# Fitting an antibody to a DUF2017 family protein

The surface this antibody covers is mostly helical, with leucines, valines and methionines lying among glutamates, glutamines and arginines. It belongs to a DUF2017 family protein from a Microthrixaceae bacterium.

Target sequence: MSAPIRRDGDAYVVELDPSMVAVIEGLCGEMETLLRDGSPLTERLFPPPYGDDDERNEGYAVLAGSELTENRLAALETVRGVLRTGRADEEEFQAWMRSLNDMRLVLGTMMGLTDEDPGVPRRPEHEQAHQVYEFLGAALEMTVMTIAGDMDEGGSRGGA

Starting antibody Fv: VH: EVQLLESGGGLVQPGGSLRLSCAASGFISSSPGMTWVRQAPGKGLEWVSSILRSGDLTYYADSVKGRFTISRDNSKNTLYLQMNSLRAEDTAVYYCAKYPFLLLSGYEEPLWGRGTLVTVSS VL: DIQMTQSPSSLSASVGDRVTITCRASQSSISSLNWYQQKPGKAPKLLIYAASSLQSGVPSRFSGSGSGTDFTLTISSLQPEDFATYYCQQDYYPIYTFGQGTKLEIK

Modelled complex:
């Protein structure tokens, strides 16, 4: 009776239902396409660093945009590796966490969900996307709690 | 226009082997999943096997596990089904299909090939 | 694996009749329930996706309902071209499970 996302010694274990492994792998492919195409669905992955200062934000986007995209593409390849092996080191687990969050943000944007307007009516054609969105939220929560448990355990292990 | 064309069907004795191919004229390499579905004469549709984009993730119906192997060659834009230890109940038209993974890219109707007949008979 | 039980296995009805076909899944999961129509010698045609969403180009006399493990396809006023076999399909990506089919014959 082990948690599907957990610490195991020096590594993290990701043991998801095989169908959800397939869904996340499919999302990796869709995310790559959206990122390479500059889709509006990925807009929330690149929040403006200078608030309402459009001029400085545009300058930032020009200077850093390609690198930020490549970093996310690389993280998606790391996710594929984690899905294949069921294991991640600390750096890979961080990439896993960031990519799950990115997928949730893109799904939320597609469905019209925002923190400021969470009451957007559920559309029947988004039922499966909603289910995946909720699953990714639960997986992300487990990932965050696993990291938080490491911080508590690491402090105890440090010789207290 | 994407088209799927199956080949490799034929008559084979029980215990024999066949390899089916599915040639695609479009983006099979970018499809998140490709699938084999079969239909025995006068019977219903039965899912057989699926393979994801990477080819490392494969899924099989219980009726074919251990006997059939799905694979894909993205450089040739081709899906394969290796069928070993064939039985009479494997007699069917075998279809390949492009699986519509539709969460982010918008809805796309599944694309089916025309099918290839496999007959397993002594 | 998910098992799909479809009912009835065959059905005879007249033009104008209301027809109901049911489908029960052995378990509920993250999935989409689809309905397909297949005519002899043709590939299956998607009618309903996500339990109740009508595919583009499908007549409005077709409707789907249900959730969890119990699903229904309804044809509100049967037409001669609706003679076909109907399948429910649990789309538990990348695993698909079809019901055994319902053959609809028009009297």

Binder residues are marked HC (heavy chain) or LC (light chain) and numbered sequentially along each chain; unmarked residues are the target's. Every complex here is modeled, and every binding outcome is a prediction rather than a measurement. Each round mutates the current lead, initially the starting design.

## 1. HC L57->R, HC L104->I, LC Y49->F

HC L57 rests on V21 and E25, while LC Y49 has no steady contact. HC L104, in CDR-H3, nestles among L27, M31, L34, V106 and L107 and makes a backbone hydrogen bond with E30. Is predicted binding gained or reduced with these mutations?

Greatly reduced, and no reliable pose emerges. Isoleucine's earlier branch may fit the hydrophobic patch badly, or arginine may be unwelcome beside V21.

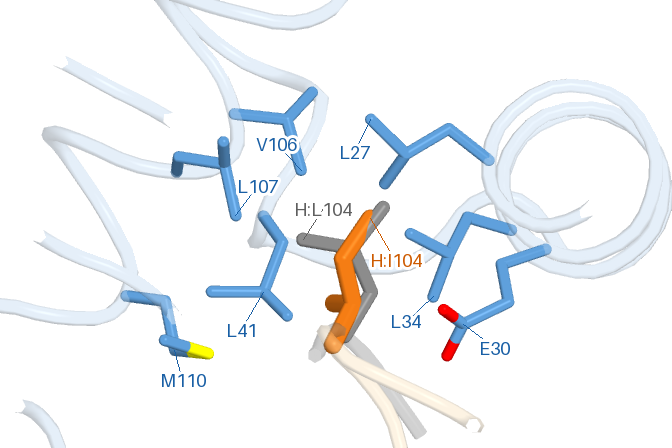
HC L104->I near L27, E30, L34 and L107, with the old side chain gray, the new one orange and target residues blue. Here and below, any dashes link polar atoms that lie close in one sampled model; the text goes by what most predictions agree on, which may be fewer bonds.

## 2. HC L52->G, HC D56->G, LC Y92->D

In CDR-H2, HC L52 lies against A22 and E25, and HC D56 forms a salt bridge with R84. LC Y92 touches S19 and hydrogen-bonds to D17. Would two glycines and an aspartate be a gain or a loss?

A large predicted loss, with no convincing placement of the antibody. Glycine probably sacrifices packing and loosens the loop, while aspartate could repel D17.

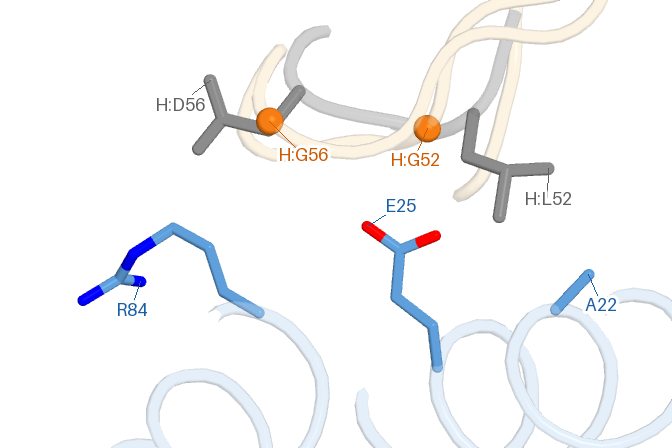
HC L52->G and HC D56->G beside A22, E25 and R84.

## 3. HC F101->E, HC L103->F

In CDR-H3, HC F101 covers V23, G26, L27 and E30, and HC L103 meets L27, Q128, A129 and V132. Do these mutations compromise recognition of the target?

Yes, predicted recognition suffers and the pose becomes uncertain. Placing a negative charge near E30 and nonpolar residues is a plausible cause, though the bulkier phenylalanine may contribute.

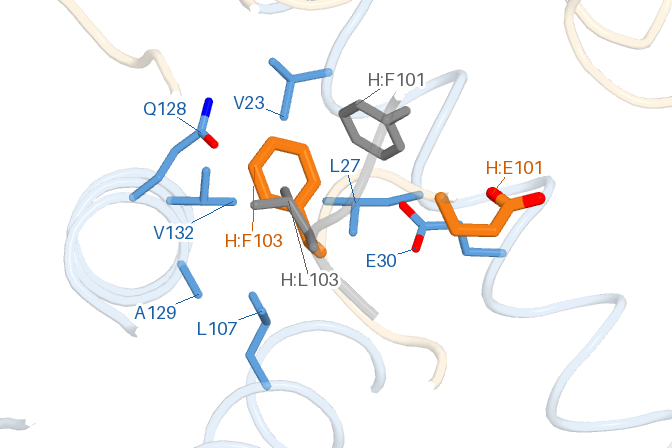
HC F101->E and HC L103->F with V23, L27, E30 and V132.

## 4. HC F101->M, LC S32->K, LC Y93->E

HC F101 lies across V23, G26, L27 and E30, LC S32 grazes Q128, and LC Y93 leans on A22. How does this trio look for binding?

Poor; modeled binding deteriorates, leaving no trustworthy pose. Losing two aromatic rings along one helix may remove too much packing surface.

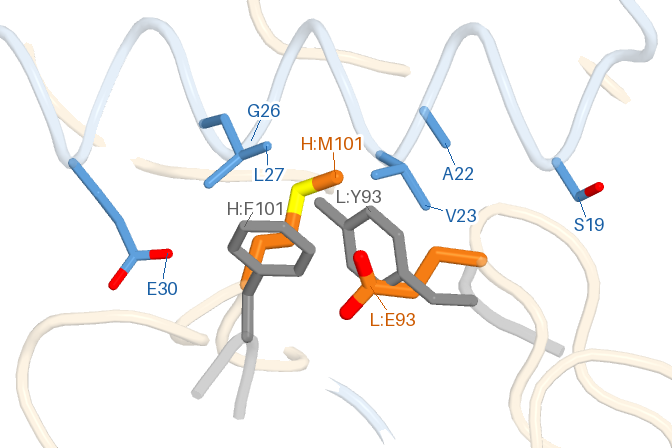
HC F101->M and LC Y93->E near A22, V23, G26 and E30.

## 5. HC R53->S, HC E108->Y, LC I30->F

HC R53 forms a salt bridge with E32 but also sits near the positive R80. HC E108 has no lasting contact, and LC I30, in CDR-L1, touches M20 and Q131. Is binding gained or reduced here?

Gained, by a wide predicted margin, and all three mutations enter the current lead. LC F30 keeps the old contacts, reaches V132 and F135, and adds backbone hydrogen bonds with Q128 and Q131. The pose shifts, bringing HC L102 onto Q128, A129 and V132 as HC L103 leaves L27 and Q128.

The ring probably fills its site better, and HC S53, which only brushes R80, may relieve repulsion. HC Y108 has no steady contact. No mutation can take sole credit.

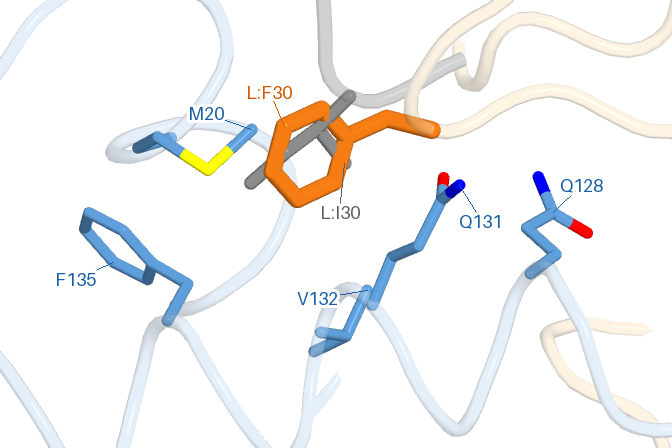
LC I30->F among M20, Q128, Q131, V132 and F135.

## 6. HC L102->V, HC L104->P, LC S31->L

HC L102 sits on Q128, A129 and V132, and HC L104 now meets E30, L107 and M110. LC S31 skims Q128 and Q131. Would these replacements be a gain or a loss?

A heavy computed loss. In a shifted pose, HC V102 keeps its partners and adds E30 and L107, while LC L31 finds V23. But HC P104 makes only glancing contacts, and LC F30 loses its backbone hydrogen bonds. Proline, rigid and lacking an amide hydrogen, may distort CDR-H3.

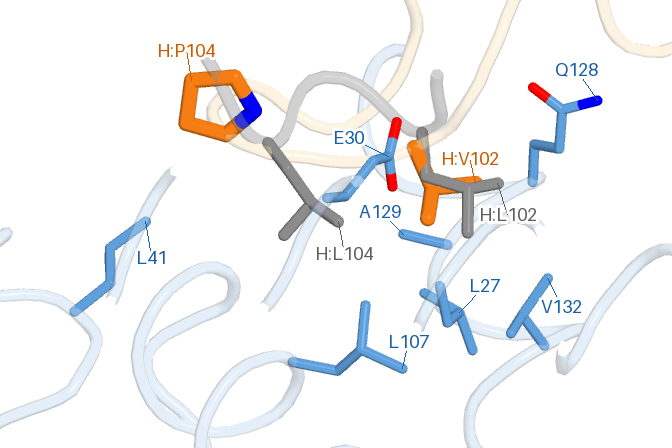
HC L102->V and HC L104->P with E30, L107, Q128 and V132.

## 7. HC D56->P, LC S32->T

HC D56 pairs its charge with R84, and LC S32 rests against Q128. Does this pair of mutations compromise recognition?

Yes, severely in the prediction. HC P56 touches R84 but cannot form a salt bridge. LC T32 still meets Q128, yet HC L102 loses Q128, A129 and V132 as HC L103 gains contacts. The missing charge, or crowding by threonine's extra methyl, could be responsible.

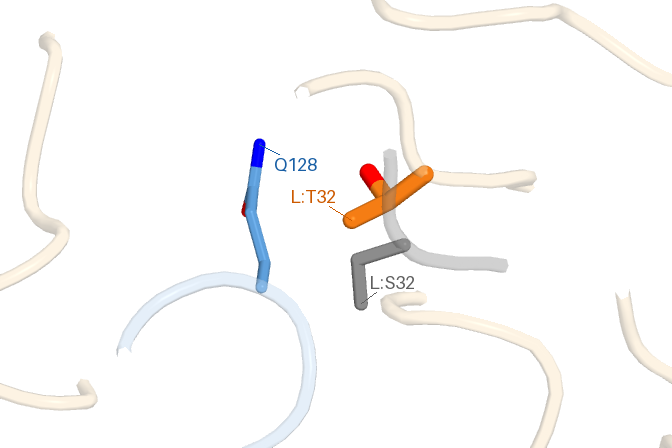
LC S32->T beside Q128.

## 8. HC L104->V, LC S32->F

HC L104 reaches E30, L107 and M110, while LC S32 adjoins Q128. How does shrinking one and enlarging the other look for binding?

Very poor; predicted binding falls steeply. HC V104 packs only against L34. LC F32 stays on Q128, but LC F30 loses its hydrogen bond there. Valine may be too short, and the space beside Q128 may suit little more than serine.

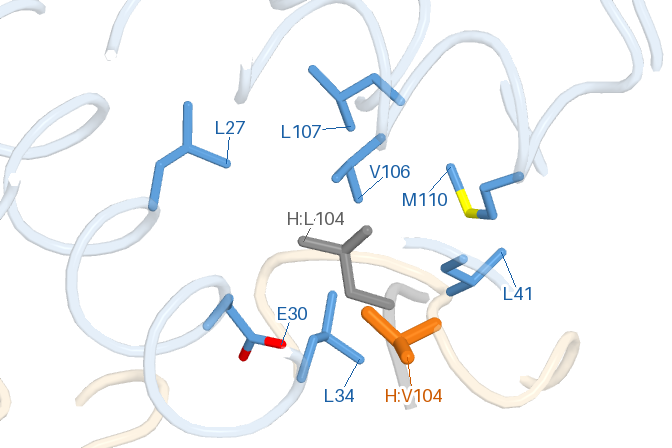
HC L104->V near E30, L34, L107 and M110.

## 9. HC L102->Y, LC Y93->F

HC L102 contacts Q128, A129 and V132, and LC Y93, in CDR-L3, spans A22, V23 and G26. Is binding gained or reduced with these aromatics?

Reduced, according to the model. The antibody shifts: HC Y102 packs only against E30, LC F93 retains only A22, and HC F101 leaves V23, G26 and L27. Tyrosine may be too large for the leucine's site, although the hydroxyl lost from LC Y93 could also matter.

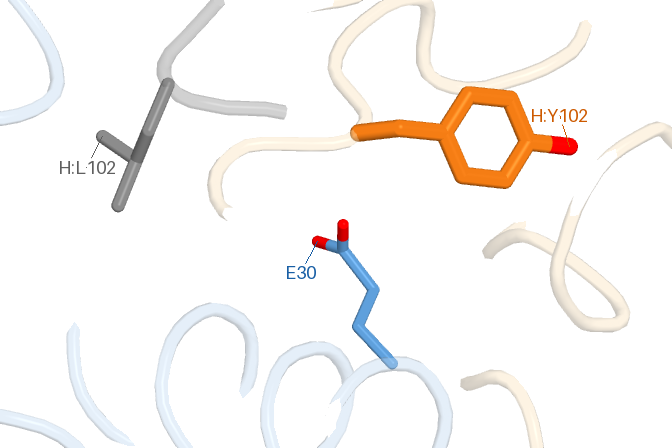
HC L102->Y beside E30, with the old binder laid onto the new pose.

## 10. HC D56->Q, HC L103->W, LC A50->R

HC D56 holds its salt bridge with R84, while HC L103 and LC A50 both touch E125 in a target loop. Would three larger side chains be a gain or a loss?

A predicted loss. HC Q56 scarcely reaches R84, HC W103 finds no stable partner, and LC R50 lies against E125 without forming a salt bridge. The design seems to give up a charge pair and get little back.

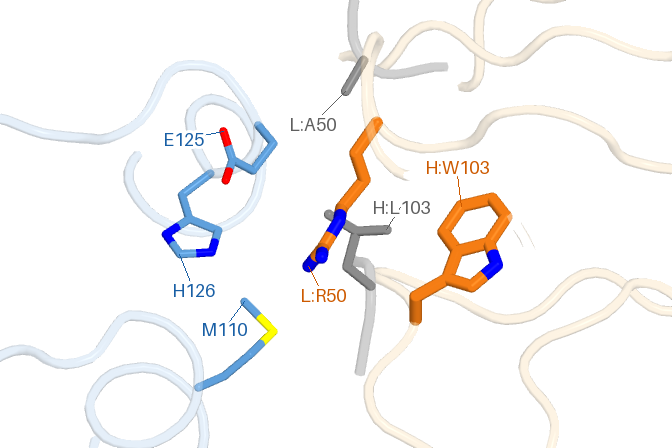
HC L103->W and LC A50->R near M110, E125 and H126.

## 11. HC S31->L, HC S105->R

HC S31, in CDR-H1, lightly touches E30 and T33, and HC S105 has no steady contact in the current lead. Does replacing these serines compromise recognition?

No, predicted recognition improves, and both mutations are carried forward. HC R105 hydrogen-bonds to Q128, whereas HC L31 has no consistent partner. HC F101 and HC L102 gain backbone hydrogen bonds with E30. HC L103 leaves E125 for the patch around L27, M31 and V106, while HC L104 gives up L107 and M110. Arginine's long reach may help reseat CDR-H3, though an indirect effect of HC L31 remains possible.

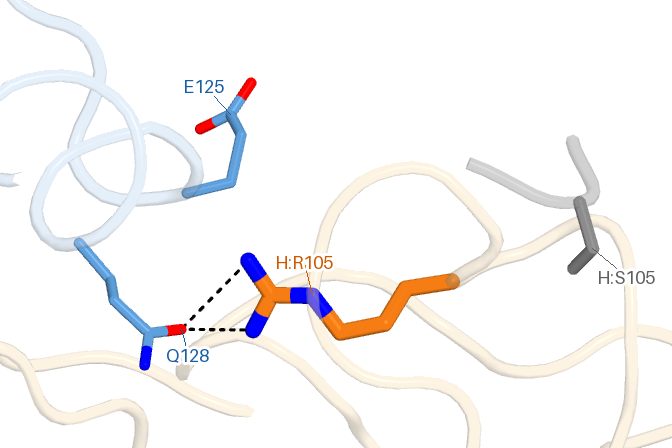
HC S105->R near E125 and Q128, with the old binder laid onto the new pose.

## 12. HC F101->M, HC L102->F

HC F101 covers V23, G26 and L27, and HC L102 joins L27 and L107 to Q128, A129 and V132. Both make backbone hydrogen bonds with E30. How does this exchange look for binding?

Poor; computed binding weakens. HC M101 loses L27, and HC F102 adds V23 but drops its bond with E30. LC F30 also slips off F135. The extra packing apparently fails to repay these losses.

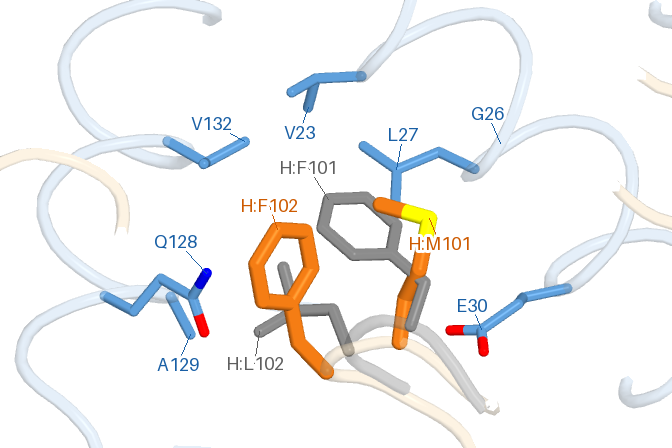
HC F101->M and HC L102->F with V23, L27, E30 and V132.

## 13. HC F101->R, LC Y92->W

HC F101 lies over V23, G26 and L27, while LC Y92 now only grazes S19. Is binding gained or reduced with arginine and tryptophan?

Sharply reduced in the prediction, with no dependable pose. Although E30 is nearby, burying arginine against nonpolar residues is probably costly. Tryptophan's share is unknown.

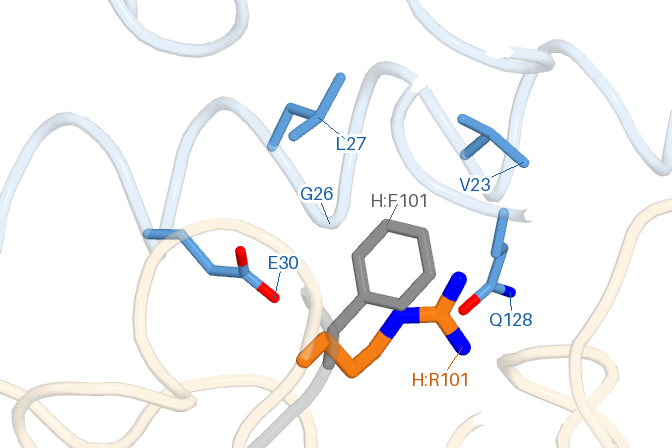
HC F101->R near V23, G26, L27 and E30.

## 14. HC P32->N, HC L57->F, LC Y93->A

HC P32 presses against E30, HC L57 skims V21 and E25, and LC Y93 covers A22 and G26. Would these mutations be a gain or a loss?

A loss, as modeled. HC F57 gains packing against V21, L83 and R84, but HC N32 has no steady contact and LC A93 hardly reaches A22. The two weakened contacts likely outweigh the new ring's packing.

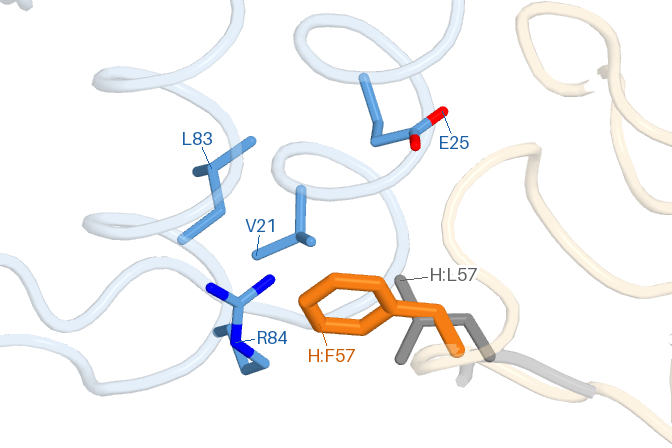
HC L57->F beside V21, E25, L83 and R84.

## 15. HC L103->V, LC S31->F, LC S53->N

HC L103 sits among L27, M31, L34, V106 and L107, with a backbone hydrogen bond to E30. LC S31 brushes Q128 and Q131, and LC S53 just reaches E125. Do these mutations compromise recognition?

Yes, predicted recognition is badly compromised. HC V103 keeps only faint contacts and loses the E30 bond. LC F31 packs against V23 and Q128, while LC N53 remains marginal. The shorter valine probably cannot fill the hydrophobic patch.

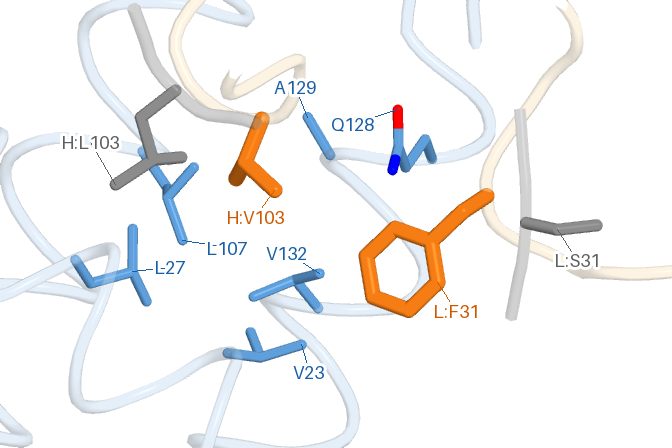
HC L103->V and LC S31->F near V23, L27, L107 and Q128, with the old binder laid onto the new pose.

## What this target wants

The best design comes from round 11 and is predicted to bind far better than the start. It carries HC S31->L, HC R53->S, HC S105->R, HC E108->Y and LC I30->F.

Final sequence: VH: EVQLLESGGGLVQPGGSLRLSCAASGFISSLPGMTWVRQAPGKGLEWVSSILSSGDLTYYADSVKGRFTISRDNSKNTLYLQMNSLRAEDTAVYYCAKYPFLLLRGYYEPLWGRGTLVTVSS VL: DIQMTQSPSSLSASVGDRVTITCRASQSSFSSLNWYQQKPGKAPKLLIYAASSLQSGVPSRFSGSGSGTDFTLTISSLQPEDFATYYCQQDYYPIYTFGQGTKLEIK

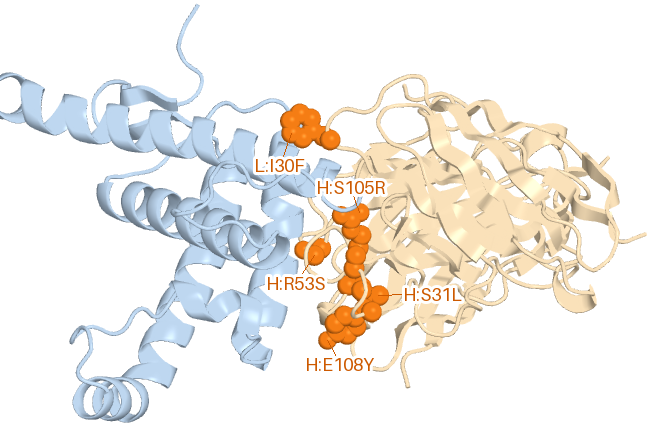
The final complex, with the target pale blue, the binder pale orange and side chains that differ from the start as orange spheres.

The predictions favor a hydrophobic CDR-H3, with phenylalanine at HC 101 over V23, G26 and L27, and leucines at HC 102 to 104 together covering L27, L34, L107 and V132. All four make backbone hydrogen bonds with E30, so loop shape appears to matter alongside packing.

Around that core, they favor an aromatic ring at LC 30 against M20 and F135, a long hydrogen-bond donor at HC 105 for Q128, and a small neutral residue at HC 53 near R80. HC L52, LC Y93 and LC P94 cover A22, and HC S54 hydrogen-bonds to E25.

Designs fare worse in the predictions when they put charge or methionine at HC 101, replace the CDR-H3 leucines, enlarge LC S32, replace LC Y93 or remove the acid at HC 56. Because mutations always come in groups, each preference is an inference.